User: An exposed phenylalanine sits on a strand of rice cupincin, beside a proline-containing loop. How does this minibinder fit there?

Target: YHLGEESFRHWTRTRHGRFSVLERFPDEQVVGAAVGGYRVAVLEAAPRAFLQPSHYDADEVFYVKEGEGVIVLLREGRRESFCVREGDAMVIPAGAIVYSANTHSSKWFRVVMLLNPVSTPGHFEEYFPVGGDRPESFFSAFSDDVLQAAFNTRREELE

Starting binder: QEDELIDAMFRLFDYFAEVLEKDPGGRFHPNFVFPGPDEDDEDFEEDLEYVAEQFKEIAERNGNDELLARVEEMADQALELYRELRQ

A model of the two together, with the target as the first chain:
């Protein structure tokens, strides 16, 4: 089973970074139940860019594909920071608050994420700090498990 | 100086993270990516002001007046440092 760049949706896109999520598998029988509940995502940040704090309703394993950066994790009143570089991996529990910065002056910071949603298999909400007119707020409004499967084409229109 | 702005951005983002920690049941989106302080990006001020306002609104809704004030103060300092860097 092969998935190219055309199988990714850009959930957010700026001149200095983007967050891209692989399309859900259309049939769990093709890839099996254990794999079908996961989502793959790619986060990319330009040199010296900052990514705002956020969290997912999914457990996350990320792998640094390129570059280096600082990951700051806040949970249960504890702040931890990690310097990560190409080849490192990190586990982030669902609901942990995370922000990061690309500390390199000329390299992009790129991470591949494997997301395991905690509420609905294959569905997760990317939490935006406020509702509003941003595309991320629109995705949050359509995160109900039933509606999201039916609305995949309409979510594409928001990008 | 650029180092001072970078330090201010980390402090501001620490406050942002604390606002989220004290916002039970809220929904958050991790996708807003800011330019670095030395990039030629005409949107840096607008983006920083927009995101800071979002986090101040969350702090206000939760009655976290101290956090609201700290976010406002640190965002203003970061913007001032950025404007000086661009002169």
């Amino acid at each position: 089973y092969h998935l190219g760049e055309e199988s990714f949706r850009h959930w957010t896109r700026t001149r200095h970074g983007r967050f891209s999520v692989l399309e859900r598998f259309p049939d769990e029988q093709v890839v099996g139940a254990a794999v079908g509940g996961y989502r793959v995502a790619v986060l990319e940040a330009a040199p010296r860019a900052f990514l705002q704090p956020s969290h997912y309703d999914a457990d996350e394993v990320f792998y640094v594909k390129e570059g280096e950066g600082v990951i700051v994790l806040l949970r249960e009143g504890r702040r931890e920071s990690f310097c990560v570089r190409e080849g490192d991996a990190m586990v982030i529990p669902a609901g942990a608050i995370v922000y990061s910065a690309n500390t390199h002056s000329s390299k992009w910071f790129r991470v591949v994420m494997l997301l395991n949603p905690v509420s609905t298999p294959g569905h997760f909400e990317e939490y935006f700090p406020v509702g509003g007119d941003r595309p991320e707020s629109f995705f949050s409004a359509f995160s109900d498990d039933v509606l999201q499967a039916a609305f995949n084409t309409r979510r594409e229109e928001l990008e | 100086q650029e180092d001072e702005l970078i330090d201010a951005m980390f402090r501001l983002f620490d406050y942002f993270a604390e606002v989220l920690e004290k916002d039970p049941g809220g929904r958050f989106h991790p996708n807003f990516v800011f330019p670095g302080p030395d990039e030629d990006d005409e949107d840096f001020e607008e983006d920083l002001e927009y995101v800071a306002e979002q986090f101040k609104e969350i702090a206000e809704r939760n009655g976290n007046d101290e956090l609201l004030a700290r976010v406002e103060e640190m965002a203003d300092q970061a913007l001032e440092l950025y404007r000086e860097l661009r002169q």

Reply: The binder's first helix covers target F50, P53 and Y99, while a loop and short strand run alongside target F50 to Q52. All structures and effects on binding here are computed predictions, not measurements.

User: What does M9L+Q54N do?

Reply: Affinity is expected to stay about the same, so neither mutation is kept. In the first helix, L9 preserves methionine's hydrophobic contact with target F50. In the second, N54 still reaches target V130.

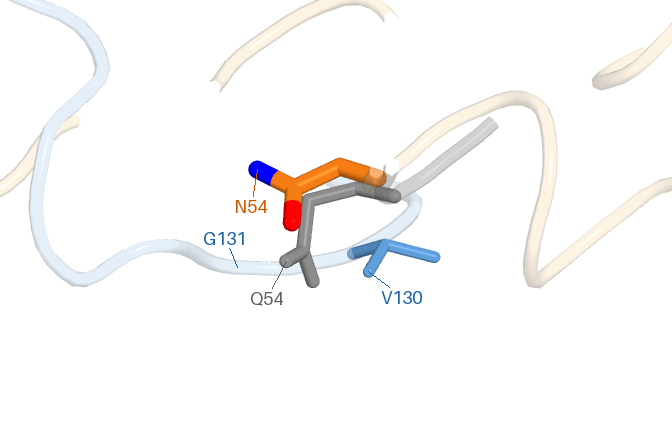
Q54N near target V130 and G131, with the old binder overlaid on the new pose (old side chain gray, new orange, target blue). Each close-up shows one of several predicted models, with close polar atoms joined by dashes; some don't hold up in repeat predictions, and the text doesn't count them.

User: And L20R+F55I?

Reply: This mutant is expected to reduce affinity sharply, and has no reliable placement. Binder L20 rested on target P53 and I97, a nonpolar patch that probably suits arginine poorly. Binder F55 only grazed the target, but might support the fold.

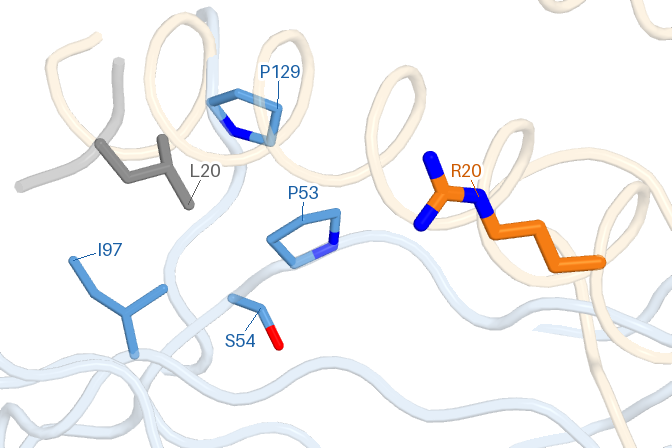
L20R overlaid on the earlier pose, near target P53 and I97.

User: How about M9A+E21Q?

Reply: A large drop in affinity is expected, with the pose left uncertain. Alanine would cover less of target F50. Binder E21 lay against target L74 and hydrogen-bonded to the G77 backbone, which neutral glutamine may do less well. Either could be responsible.

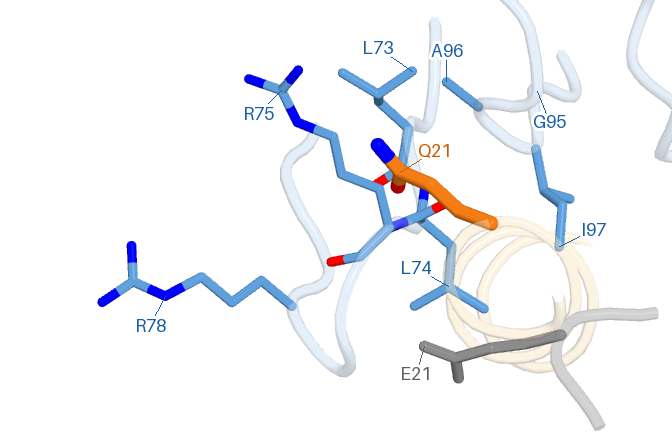
E21Q overlaid on the earlier pose, near target L74 and I97.

User: What about F13Y+I58F?

Reply: It is expected to reduce affinity greatly, and no convincing complex emerges. Binder F13 nestled among target F50 to P53 and Y99, where an added hydroxyl may not fit. Position 58, which touched target P129 and V130, also grows bulkier.

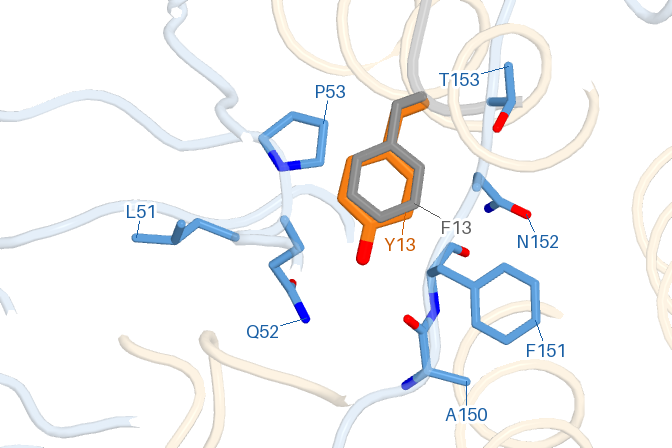
F13Y with target L51, Q52 and P53.

User: What happens with D43E+V51L?

Reply: The pair is expected to enhance affinity and becomes the best design so far. Both second-helix side chains lengthen. E43 keeps the salt bridge to target R15 and now also lies against it, while binder L51 settles onto target Q52, which valine hardly reached. Extra reach plausibly helps, though the pose also shifts.

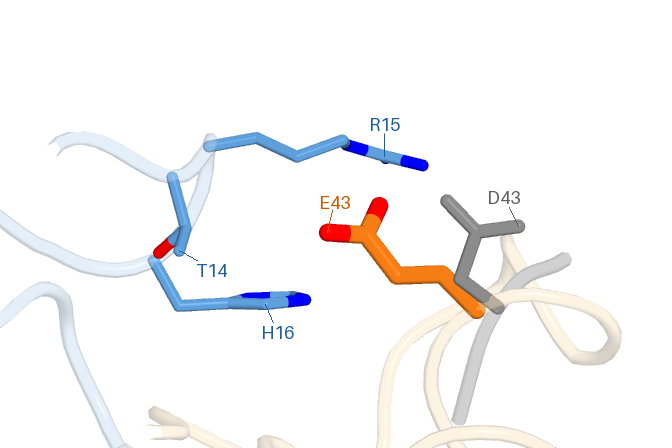
D43E with target T14, R15 and H16.

User: On that design, what does H29K+E39D do?

Reply: Expect much lower affinity. In the binder's loop, H29 hydrogen-bonded to target Q52, whereas K29 finds no lasting partner. D39 gains a hydrogen bond to target H16, but this apparently cannot compensate as the binder shifts.

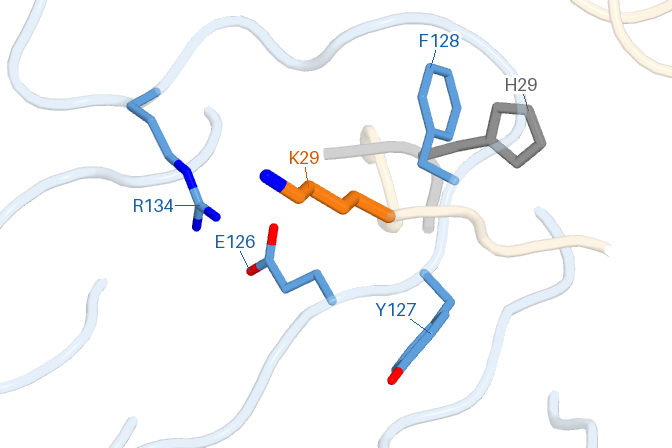
H29K near target E126 and Y127, with the old binder overlaid on the new pose.

User: And P35V?

Reply: This mutation is expected to enhance affinity, so it joins the best design so far. Binder position 35 gives up packing on target F50 but keeps their backbone hydrogen bond. Binder V33 gains backbone pairing with target Q52, and binder F34 reaches target L43. Valine favors strands, so it probably lets this segment align better than proline does.

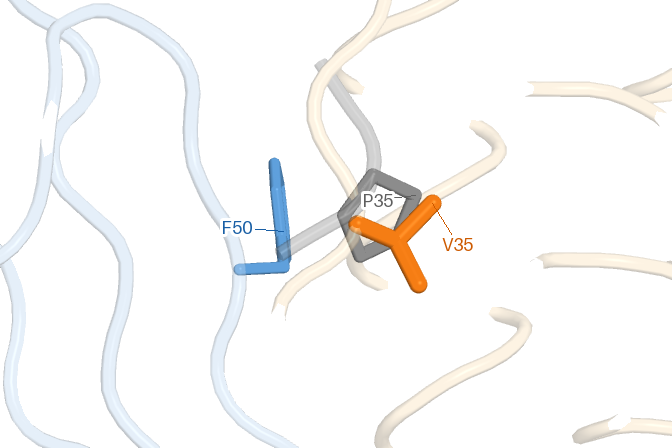
P35V beside target F50, with the old binder overlaid on the new pose.

User: What comes of F16L+E18Q?

Reply: Little change in affinity is expected, and the pair is left behind. In the first helix, L16 covers target P53 as phenylalanine did, suggesting a ring is optional. Q18 leans more on target L74, while binder D41 loses its salt bridge to target R15.

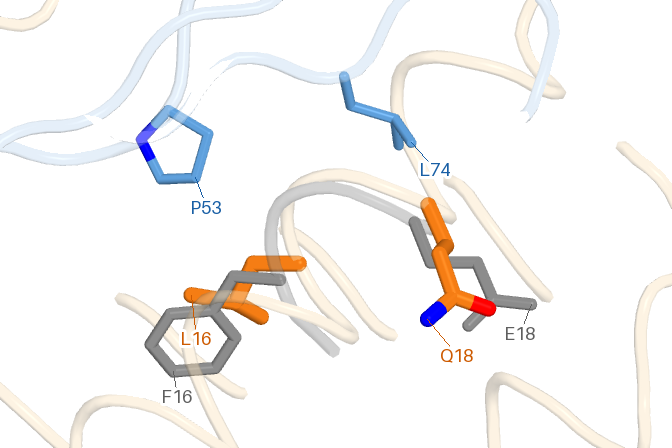
F16L+E18Q with target P53 and L74.

User: What about the binder's Y50F?

Reply: Predicted affinity is essentially unchanged, so tyrosine stays. This second-helix residue only brushed target G131, and phenylalanine makes no persistent contact, so the hydroxyl seems to contribute little.

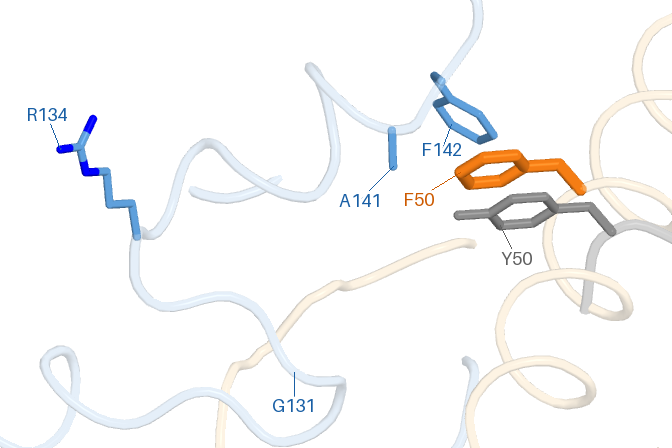
Y50F near target G131 and R134.

User: How does F13Y+A17N fare?

Reply: It is expected to reduce affinity steeply, with no trustworthy pose. Binder A17 fitted against target P53 and L74, where asparagine adds bulk and polarity. Both mutants carrying Y13 fare badly, which casts suspicion on its hydroxyl without isolating it.

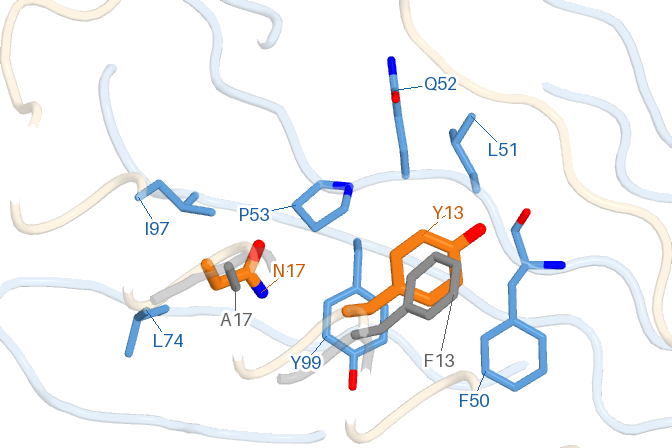
F13Y+A17N overlaid on the earlier pose, near target F50, P53, L74 and Y99.

User: And D14I+E43D?

Reply: Affinity is expected to fall a long way, and the placement becomes doubtful. Isoleucine cannot supply binder D14's salt bridge to target R79 or its hydrogen bond to target Y99. That is the likelier cause, since D43 merely restores a starting residue that paired with target R15.

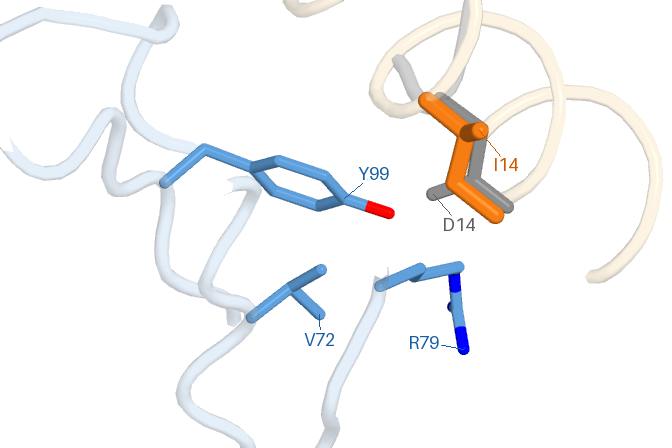
D14I overlaid on the earlier pose, near target V72, R79 and Y99.

User: What does F13I+V33S do?

Reply: The expected result is a severe loss of affinity, without a dependable pose. Isoleucine lacks the flat ring that spanned target F50 to P53. Serine may loosen the binder's strand where V33 paired with target Q52 and lay against it.

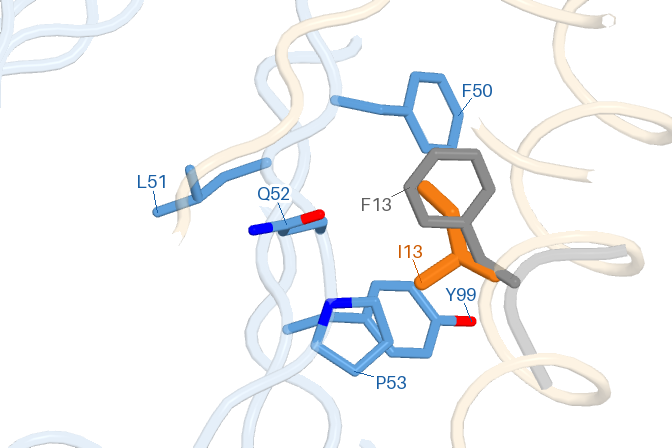
F13I overlaid on the earlier pose, near target F50, P53 and Y99.

User: How about E2D?

Reply: No real effect on affinity is expected, and E2 remains. At the start of the binder's first helix, either acid forms the salt bridge to target R48, so length seems unimportant.

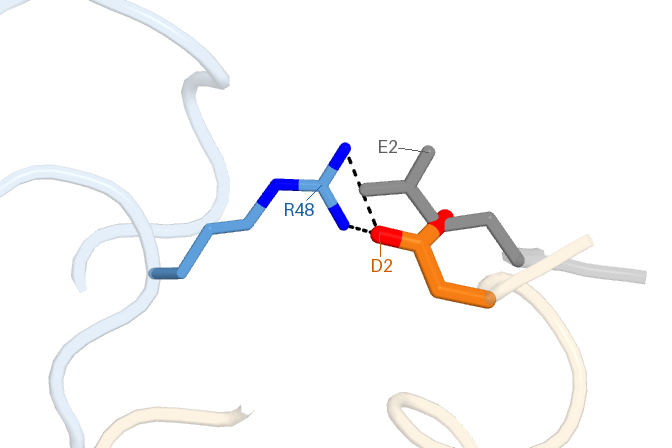
E2D with target R48.

User: And V35W+Q54N?

Reply: Together they are expected to reduce affinity. Binder W35 keeps the backbone bond to target F50 but gains no packing for its bulk, and binder N54 loses a faint contact with target V130. Q54N was tolerated alongside M9L, which tentatively points to the tryptophan.

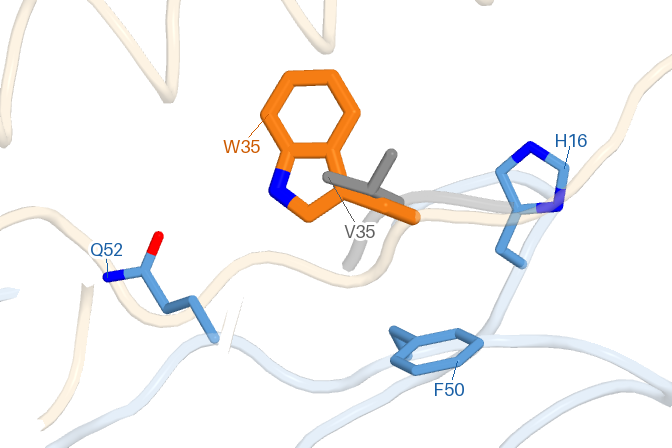
V35W with target H16, F50 and Q52.

User: What happens with E21H+E43Q?

Reply: Lower affinity is expected. Binder H21 still contacts target L74 and I97 and bonds to the G77 backbone, but loses glutamate's bond to the E76 backbone. Neutral Q43 turns to target Q148, and binder D41 also lets go of target R15. Leaving that arginine without either acid may be costly.

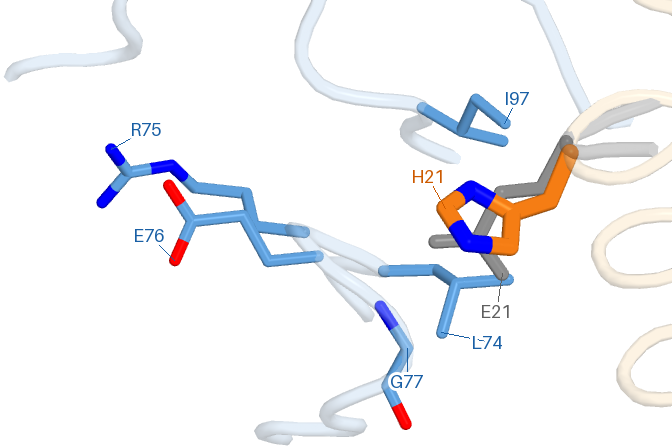
E21H with target L74, E76, G77 and I97.

User: What about F32N+V35I?

Reply: This mutant is expected to reduce affinity substantially. The binder's loop residue F32 covered target T12, F19 and L51, whereas asparagine touches only T12. Binder I35 preserves the backbone bond to target F50, so the lost hydrophobic cover is the more plausible cause.

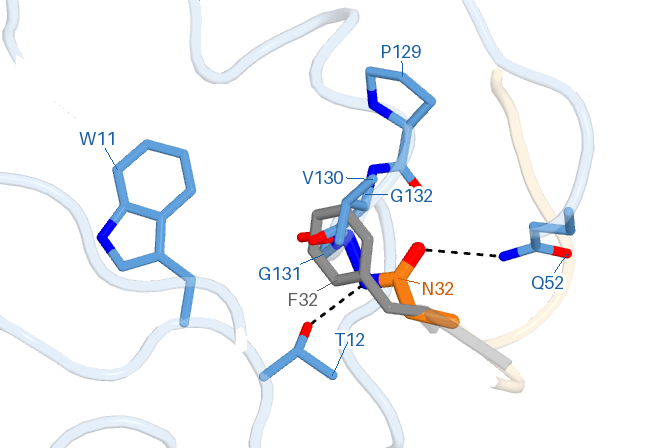
F32N near target W11, T12 and Q52.

User: And F34W+G36S?

Reply: These are expected to enhance affinity, and both are kept. On the binder's strand, W34 retains phenylalanine's contacts with target H16 to R18, L43, A45 and L51, and adds T14 and A49. Binder S36 rests on target H16 and A49, which glycine only skimmed. Fuller packing probably outweighs the loss of binder E43's salt bridge to target R15, though the credit cannot be divided.

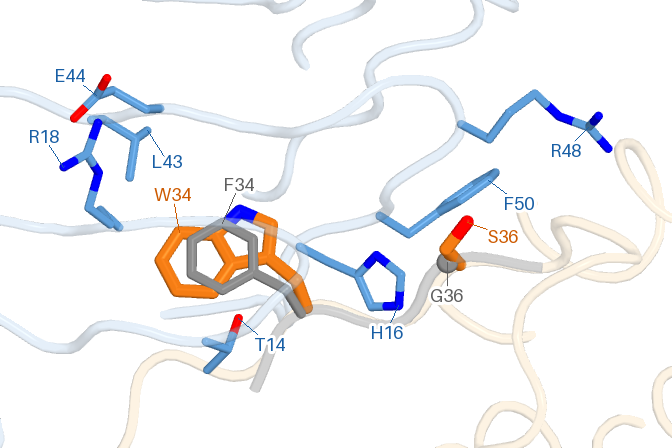
F34W+G36S with target T14, H16, R18 and L43.

User: Which design is best overall?

Reply: The one carrying F34W+P35V+G36S+D43E+V51L, which has a confidently modelled interface and is expected to bind far better than the start.

Final binder: QEDELIDAMFRLFDYFAEVLEKDPGGRFHPNFVWVSPDEDDEEFEEDLEYLAEQFKEIAERNGNDELLARVEEMADQALELYRELRQ

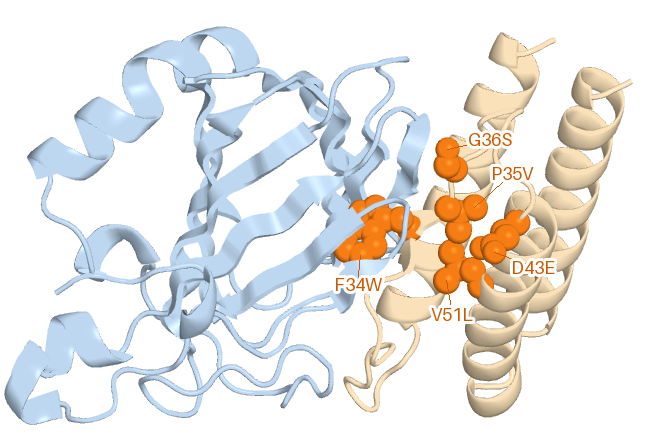
The final complex, with the target pale blue, the binder pale orange and side chains that differ from the start as orange spheres.

User: So what does this target want from a binder?

Reply: The predictions favor a hydrophobic helix face over target F50, P53, Y99 and I97, with phenylalanines at binder positions 10 and 13, a small residue at 17, and nonpolar side chains at 9, 16 and 20. Acids suit the rim: binder D14 for target R79 and Y99, E21 for the backbone of target E76 and G77, and D41 and E43 near target R15.

They also favor a strand paired with target F50 and Q52, with valines at binder positions 33 and 35. Around it, they prefer aromatic F32 and W34 over target L51 and its neighbors, with binder S36 and L51 adding packing nearby.

The changes to avoid are polar or charged groups on the hydrophobic contacts, loss of the rim acids at 14, 21 or 43, lysine at 29, and proline or tryptophan at 35. Most of these cautions come from paired mutations, so they are less certain for any single position.